# Exploring mutations in a minibinder for a CSD domain-containing protein

The target is a CSD domain-containing protein.

Target sequence: MSEGTVKWFNKKKNFGFIESEGQEDIFFHGSKIVDHGFFGLQANDRVTFEVRDTPQGRQAVNVKVTGN

Starting binder sequence: SPEEELSELLEIFLEVMAGDDEEALRKAISLRDRLESLANRVSRKSEVYSPAMPFFRDIKKVIANFKRYLARKRAAQ

The predicted pose of the binder on its target:
Amino acid sequence: MSEGTVKWFNKKKNFGFIESEGQEDIFFHGSKIVDHGFFGLQANDRVTFEVRDTPQGRQAVNVKVTGN
Amino acid sequence: SPEEELSELLEIFLEVMAGDDEEALRKAISLRDRLESLANRVSRKSEVYSPAMPFFRDIKKVIANFKRYLARKRAAQ
Repeated sequence: MSEGTVKWFNKKKNFGFIESEGQEDIFFHGSKIVDHGFFGLQANDRVTFEVRDTPQGRQAVNVKVTGN
Repeated sequence: SPEEELSELLEIFLEVMAGDDEEALRKAISLRDRLESLANRVSRKSEVYSPAMPFFRDIKKVIANFKRYLARKRAAQ
């Protein structure tokens, strides 16, 4: 279980990046969002997520907005 | 327009992030070059420049990881 903040999320293309202290930004696809909050995932939303190793590098899965 | 070009390149980025073969690697290399070209053709204050640079940095890492992945896959065969 990792925690971070949505750096940005492109709703039209359905992907974004999460930033965490001491780590490089991590990519996620919108299909990996489990809980996106009332109005959908937005920049600066706090999230929990899990890291999956892929051929392209680390990606976030099971992305959940914390709070609200 | 630069905004439409960025949108097209982001679609290709998603294809790269979903792929696992030589074709996906070739797309990633082409995408890197196209993102660099786009960033060089727009103002640093443009709404296109700021979003393009993180993808350019990230795609370089993706290419490196992908080359490593494919090399290991070939060695295992």

All structures and outcomes here are computed predictions, and none has been measured in an experiment.

## 1. S7G/L10F/V16M

Could S7G/L10F/V16M cost the starting binder some of its grip on the target?

Prediction: Yes, the grip loosens.

In the starting binder's first helix, S7 hydrogen-bonds to target K13, L10 rests against target K13 and F15, and the V16 backbone hydrogen-bonds to target Q56. The mutant cannot be placed reliably on the target. Glycine may destabilize the helix, or the larger side chains may fit badly, but these effects cannot be separated. The starting design remains the running best.

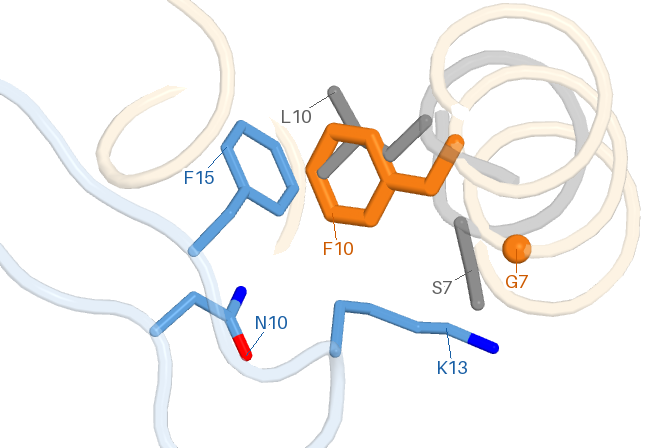
Binder mutations S7G/L10F near target N10, K13 and F15, with old side chains gray, new ones orange and target residues blue. Only one of the repeated predictions is pictured each time, with dashes for its possible hydrogen bonds; a bond that most other predictions lack is treated as absent in the text.

## 2. F13L/M17N

What's F13L/M17N likely to do to binding?

Prediction: Likely diminish it greatly.

Binder F13, in helix 1, lies on an aromatic patch formed by F15, F17 and F27 of the target's strands. One turn along, binder M17 touches target F27, Q56 and Q59. The mutant has no dependable bound structure. Both mutations remove nonpolar surface, which may leave the patch poorly covered, and neither is kept.

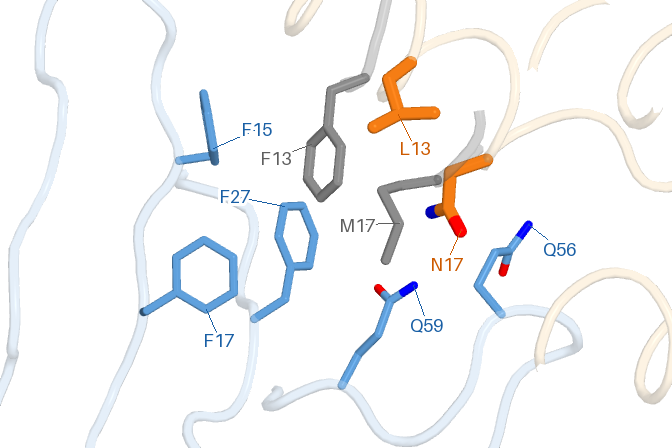
F13L/M17N laid onto the earlier design's pose, with target F15, F17, F27, Q56 and Q59.

## 3. L10Q/P54M

If the running best acquires L10Q/P54M, which direction does binding move?

Prediction: Upward, most likely.

Binder Q10 keeps leucine's contact with target K13 and exchanges target F15 for W8. In helix 3, P54 has no lasting contact, whereas M54 reaches target W8 and F17. Elsewhere, binder D20 meets target P55 and binder N65 meets target G57, while binder L14 leaves target K13. Methionine plausibly covers exposed aromatic surface and suits a helix better than proline, although either mutation could supply the gain. This mutant becomes the running best.

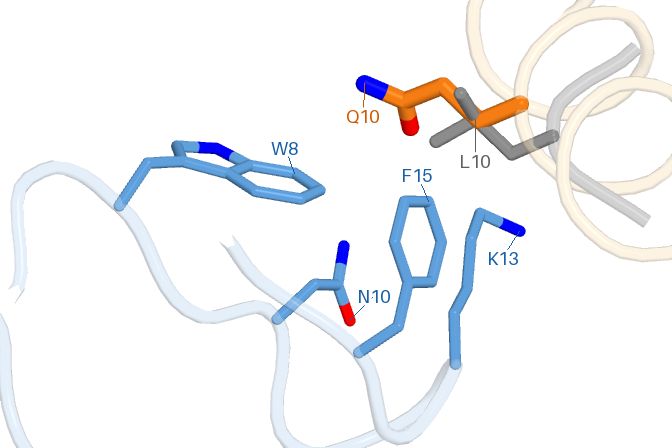
L10Q beside target W8, N10, K13 and F15.

## 4. V62Y

How does V62Y look for binding?

Prediction: Very poor; binding deteriorates sharply.

Binder V62, in helix 3, sits against Q56 in a target loop. With tyrosine there, no convincing complex emerges. The large ring probably lacks room where the helix meets the loop, and V62 stays.

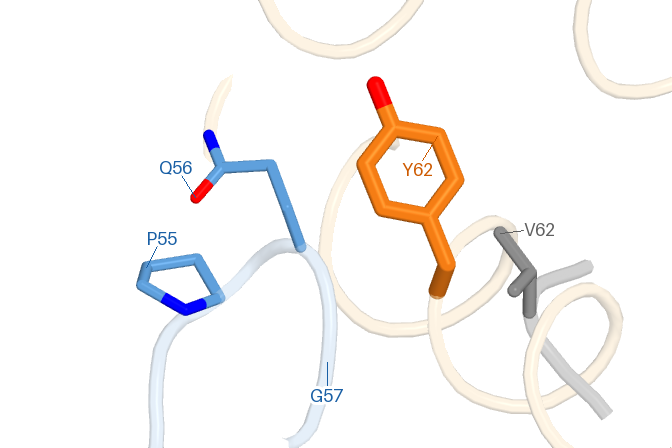
V62Y next to target P55, Q56 and G57.

## 5. Y69S

Could Y69S cost the binder some of its grip?

Prediction: Yes, the grip loosens.

Binder Y69, farther along helix 3, leans on target P55. Serine still touches that proline, while the hydrogen bond from the binder's V16 backbone to target Q56 disappears. Aromatic rings stack well against proline, so the small, polar serine probably offers a poorer surface. The running best keeps Y69.

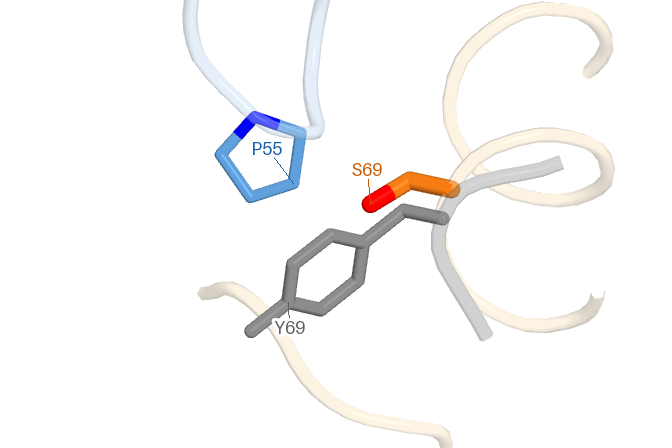
Y69S beside target P55.

## 6. Y69F

What's Y69F likely to do to binding?

Prediction: Likely nothing.

Phenylalanine preserves the contact with target P55. The binder's S7 backbone loses its hydrogen bond to target K13, and binder D20 leaves target P55, at no evident cost. Read alongside Y69S, this suggests that the ring matters and the hydroxyl is dispensable. The mutation is not carried forward.

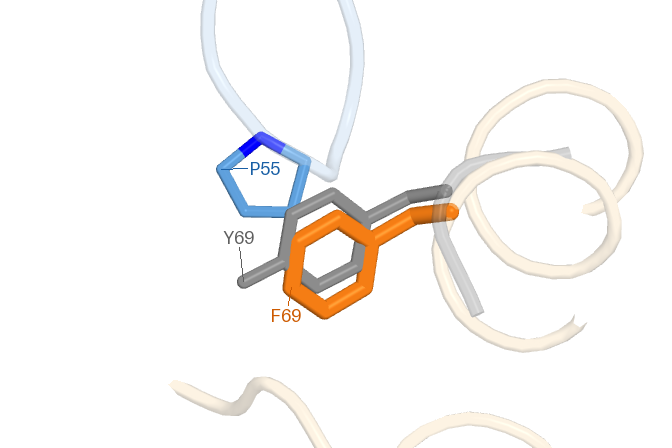
Y69F beside target P55.

## 7. F55W

Suppose the running best acquires F55W: which way does binding move?

Prediction: Steeply downward, most likely.

Binder F55, in helix 3, nestles among target W8, F15 and F17. Tryptophan is also aromatic, yet the mutant's position on the target becomes uncertain. The site probably accommodates a single ring more easily than the wider indole, and F55 is retained.

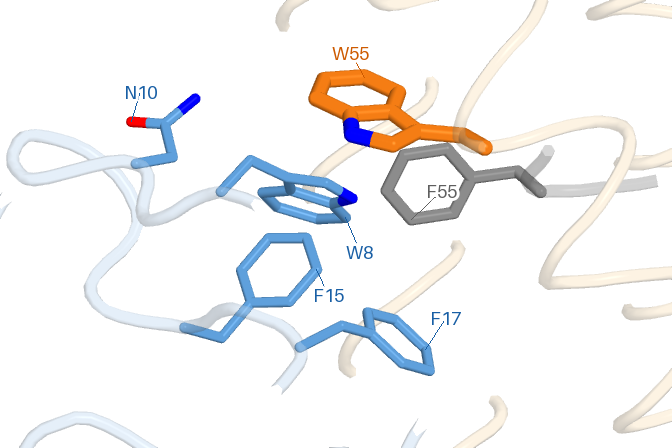
F55W among target W8, N10, F15 and F17.

## 8. P51I

How does P51I look for binding?

Prediction: Promising, as binding improves.

Binder P51, in helix 3, makes no persistent contact with the target, and isoleucine only grazes target W8. So light a touch hardly explains the gain. Replacing proline, which restricts the backbone and lacks an amide hydrogen, may instead help the helix. P51I joins the running best.

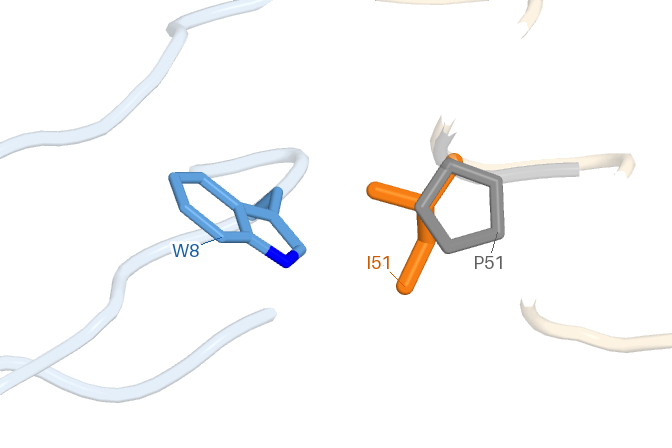
P51I near target W8.

## 9. F66L

Could F66L cost the binder some of its grip?

Prediction: No, the grip tightens.

Binder F66, in helix 3, contacts target P55 and Q56. In this mutant leucine touches only P55, and the binder's V16 backbone loses its hydrogen bond to target Q56. These contacts do not explain the improvement, though a smaller hydrophobic side chain may sit more comfortably beside the loop. F66L is carried forward.

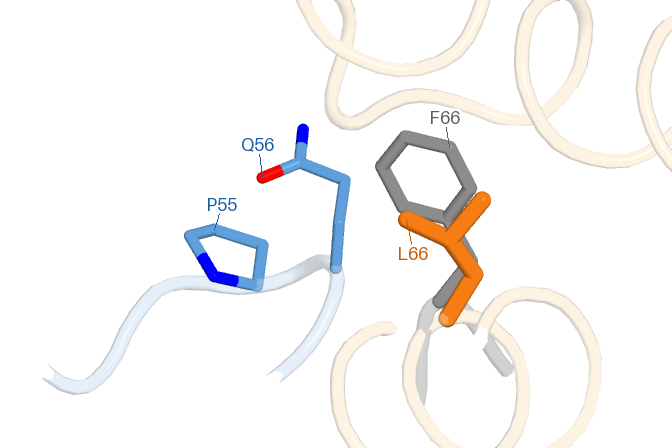
F66L next to target P55 and Q56.

## 10. S7T/I51Q/D58I

What's S7T/I51Q/D58I likely to do to binding?

Prediction: Likely nothing overall.

Binder T7 merely brushes target K13, giving up serine's hydrogen bonding. Binder Q51 keeps the contact with target W8 and adds a hydrogen bond to it, while I58 lies against target F17 as aspartate does. Gains and losses may cancel, or each mutation may matter little. None is adopted.

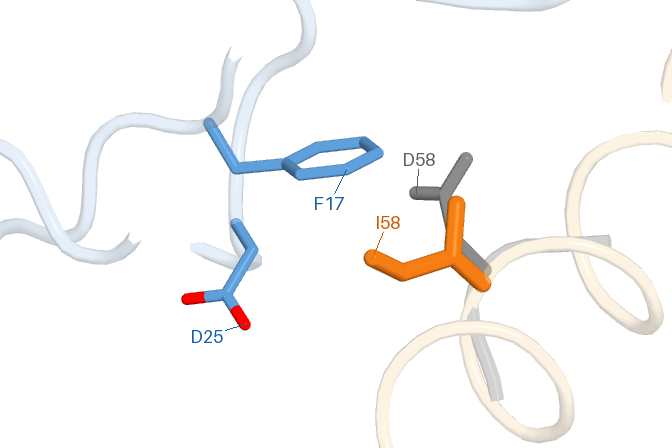
D58I near target F17 and D25.

## 11. K61R

If the running best takes on K61R, where does binding go?

Prediction: Probably nowhere; it stays flat.

Binder K61, in helix 3, forms a salt bridge with target E24. Arginine preserves it and adds a hydrogen bond to the backbone of target D25. The extra bond brings no clear benefit, perhaps because water competes for the same groups. The running best is unchanged.

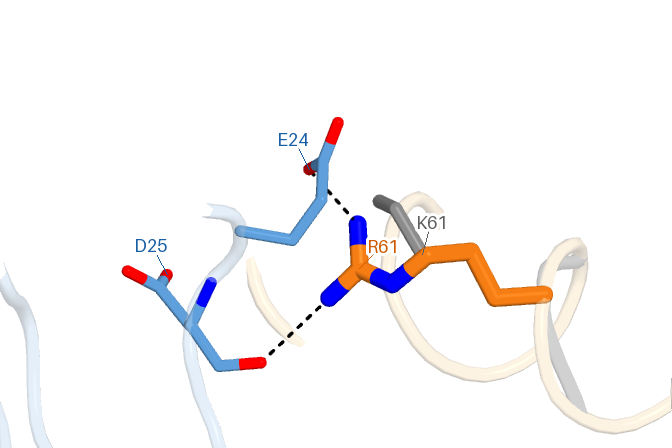
K61R beside target E24 and D25.

## 12. M17T

How does M17T look for binding?

Prediction: Very poor; binding falls a long way.

Binder M17 lies against target F27 and Q56, and its backbone hydrogen-bonds to Q56. The mutant yields no trustworthy complex. Threonine is short, polar and branched near the backbone, so it probably cannot fill the space that methionine reaches. M17 stays.

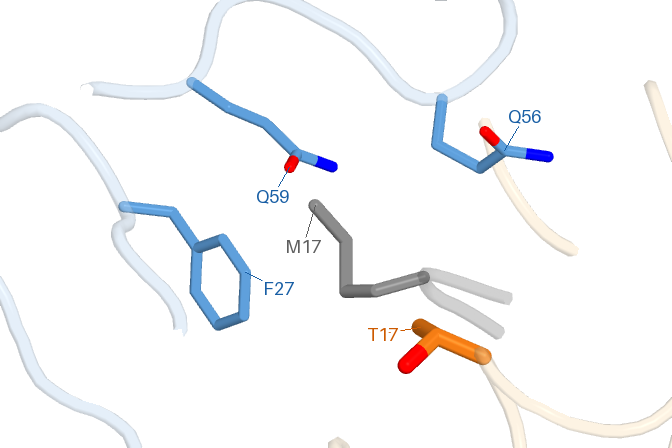
M17T near target F27, Q56 and Q59.

## 13. I51S

Could I51S cost the binder some of its grip?

Prediction: No, the grip stays about as before.

Serine gives up isoleucine's contact with target W8, and binder L14 loses touch with target F27. Since a small polar residue does about as well here, the earlier gain from P51I probably owes more to removing proline than to touching W8. The running best keeps I51.

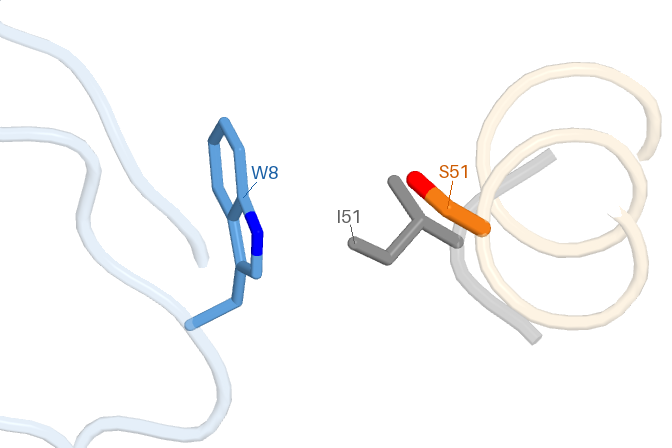
I51S near target W8.

## 14. F13I

What's F13I likely to do to binding?

Prediction: Likely diminish it severely.

Binder F13 spans target F15, F17 and F27, but isoleucine reaches only F15. Binder L14, M54 and V62 also lose their contacts with target F27, F17 and Q56, respectively. Binder Q10 gains a hydrogen bond to target N10, while binder D58 comes up against the similarly negative target D25. The broad, flat ring appears to seat the whole interface in a way that a branched hydrophobic side chain cannot. F13 is retained.

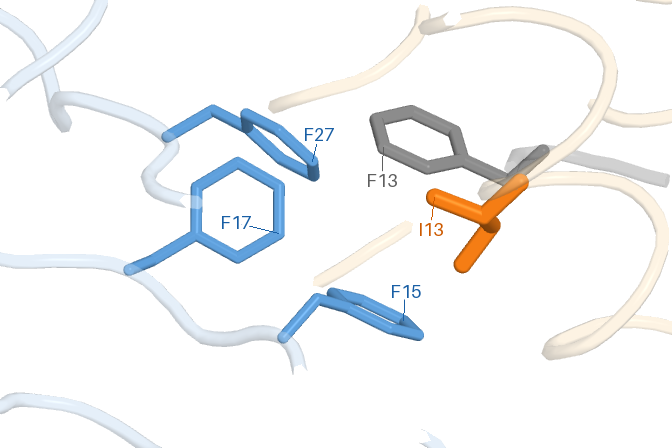
F13I with target F15, F17 and F27.

## 15. M17I/I51D/M54I

If the running best acquires M17I/I51D/M54I, which direction does binding move?

Prediction: Far downward, most likely.

In the running best, M17 touches target F27 and Q56, I51 touches target W8, and M54 lies across target K7, W8 and F17. The mutant's placement is too uncertain to reveal new contacts. Given M17T, losing M17 could be enough, but a new charge at 51 or branching at 54 may contribute. All three mutations are dropped.

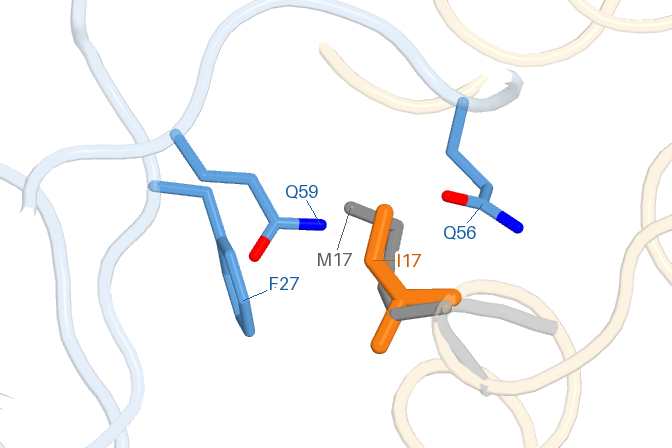
M17I near target F27, Q56 and Q59.

## 16. M17Q

How does M17Q look for binding?

Prediction: Very poor, with binding much weaker.

Glutamine is unbranched and about as long as methionine, yet this mutant also lacks a reliable bound arrangement. Length alone therefore seems insufficient. The binder's contact with target F27 and Q56 probably depends on methionine's nonpolar end, for which an amide is a poor substitute. M17 stays.

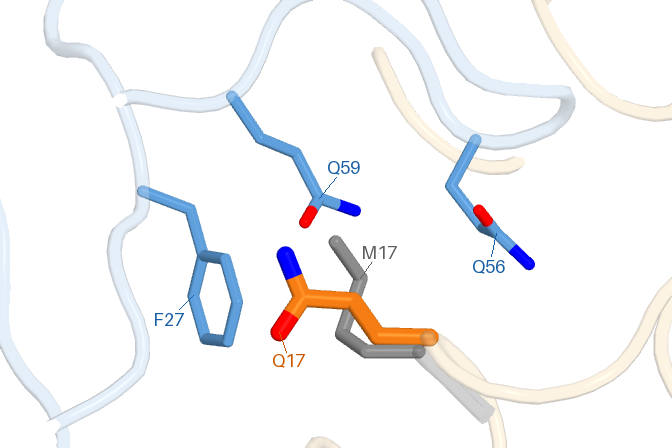
M17Q laid onto the earlier design's pose, with target F27, Q56 and Q59.

## 17. L14I/M17V

Could L14I/M17V cost the binder some of its grip?

Prediction: Yes, the grip loosens drastically.

Binder L14 covers target F15 and F27, beside the place where M17 meets target F27 and Q56. How the mutant sits is unresolved. Both new side chains branch close to the backbone, which may suit helix 1 less well, and valine lacks methionine's reach. Their separate effects are unknown, and neither is kept.

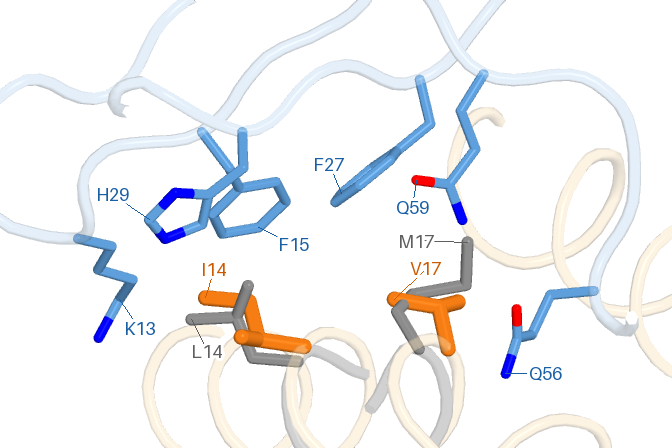
L14I/M17V laid onto the earlier design's pose, with target K13, F15, F27, H29, Q56 and Q59.

## 18. E11D/D58A/K61R

What's E11D/D58A/K61R likely to do to binding?

Prediction: Likely enhance it.

In helix 1, binder D11 preserves glutamate's salt bridge with target K13. In helix 3, A58 keeps the contact with target F17, and R61 maintains the salt bridge with target E24 while adding a hydrogen bond to the target's D25 backbone. K61R alone changes little, so the gain probably involves the other mutations or the combination. Alanine may help by removing a charge beside an aromatic ring without adding bulk; the mutant containing the larger D58I shows no gain. No mutant isolates position 58, however. All three mutations enter the running best.

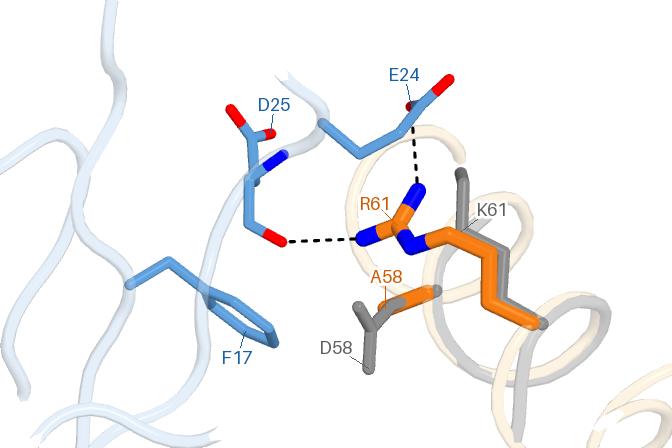
D58A/K61R near target F17, E24 and D25.

## 19. D20P

Suppose the running best acquires D20P: which way does binding move?

Prediction: Probably nowhere; it holds level.

Binder position 20 lies in a loop and touches target P55 as either aspartate or proline. A hydrogen bond to target Q56 is gained by the binder's V16 backbone and lost by its G19 backbone, and binder L66 leaves target P55. The region seems to rearrange without net benefit, so D20 stays.

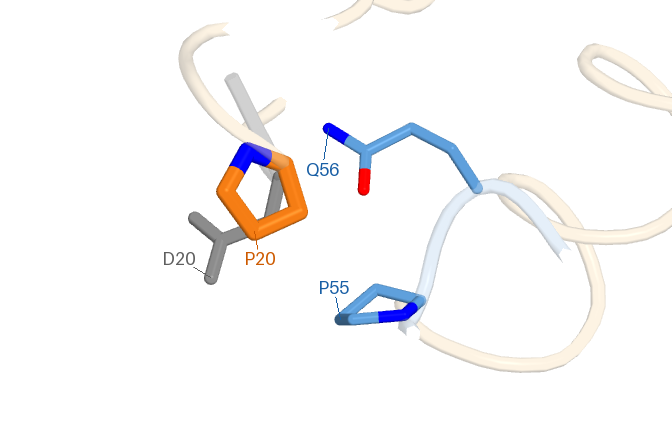
D20P beside target P55 and Q56.

## What this target wants from a binder

The overall best is mutant 18, which carries L10Q/E11D/P51I/P54M/D58A/K61R/F66L and is predicted to bind far better than the starting design.

Final binder sequence: SPEEELSELQDIFLEVMAGDDEEALRKAISLRDRLESLANRVSRKSEVYSIAMMFFRAIKRVIANLKRYLARKRAAQ

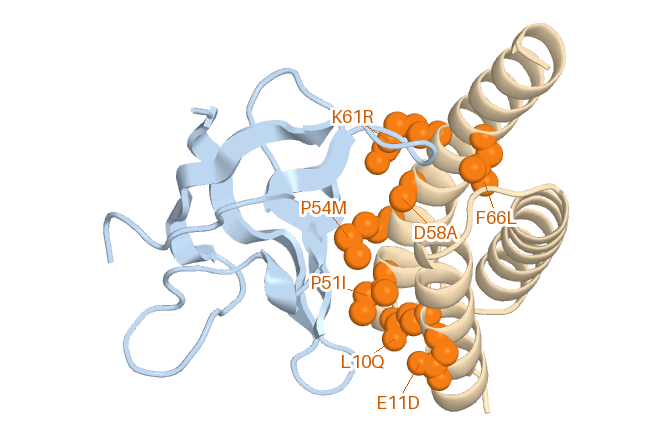
The whole final complex, with the target pale blue, the binder pale orange and side chains that differ from the start as orange spheres.

The predictions favor a closely fitted, nonpolar cover over target W8, F15, F17 and F27. On the binder, that means phenylalanine at 13 and 55 and a long, flexible methionine at 17, with L14 and M54 alongside. Against the target loop at P55 and Q56, they favor a compact valine at binder position 62, leucine over phenylalanine at 66, and an aromatic ring at 69.

Around this core, the favored design pairs an acidic residue at binder position 11 with target K13 and a basic one at 61 with target E24. Binder Q10, D11, M54 and A58 are supported only as parts of combinations. Position 51 accepts isoleucine or serine, apparently preferring either to proline.

The predictions argue against shortening binder M17 or making it polar, replacing the F13 ring with an aliphatic side chain, enlarging F55 or V62, and cutting Y69 back to serine. Throughout, modelled binding seems to depend more on the fit of these side chains than on added hydrogen bonds.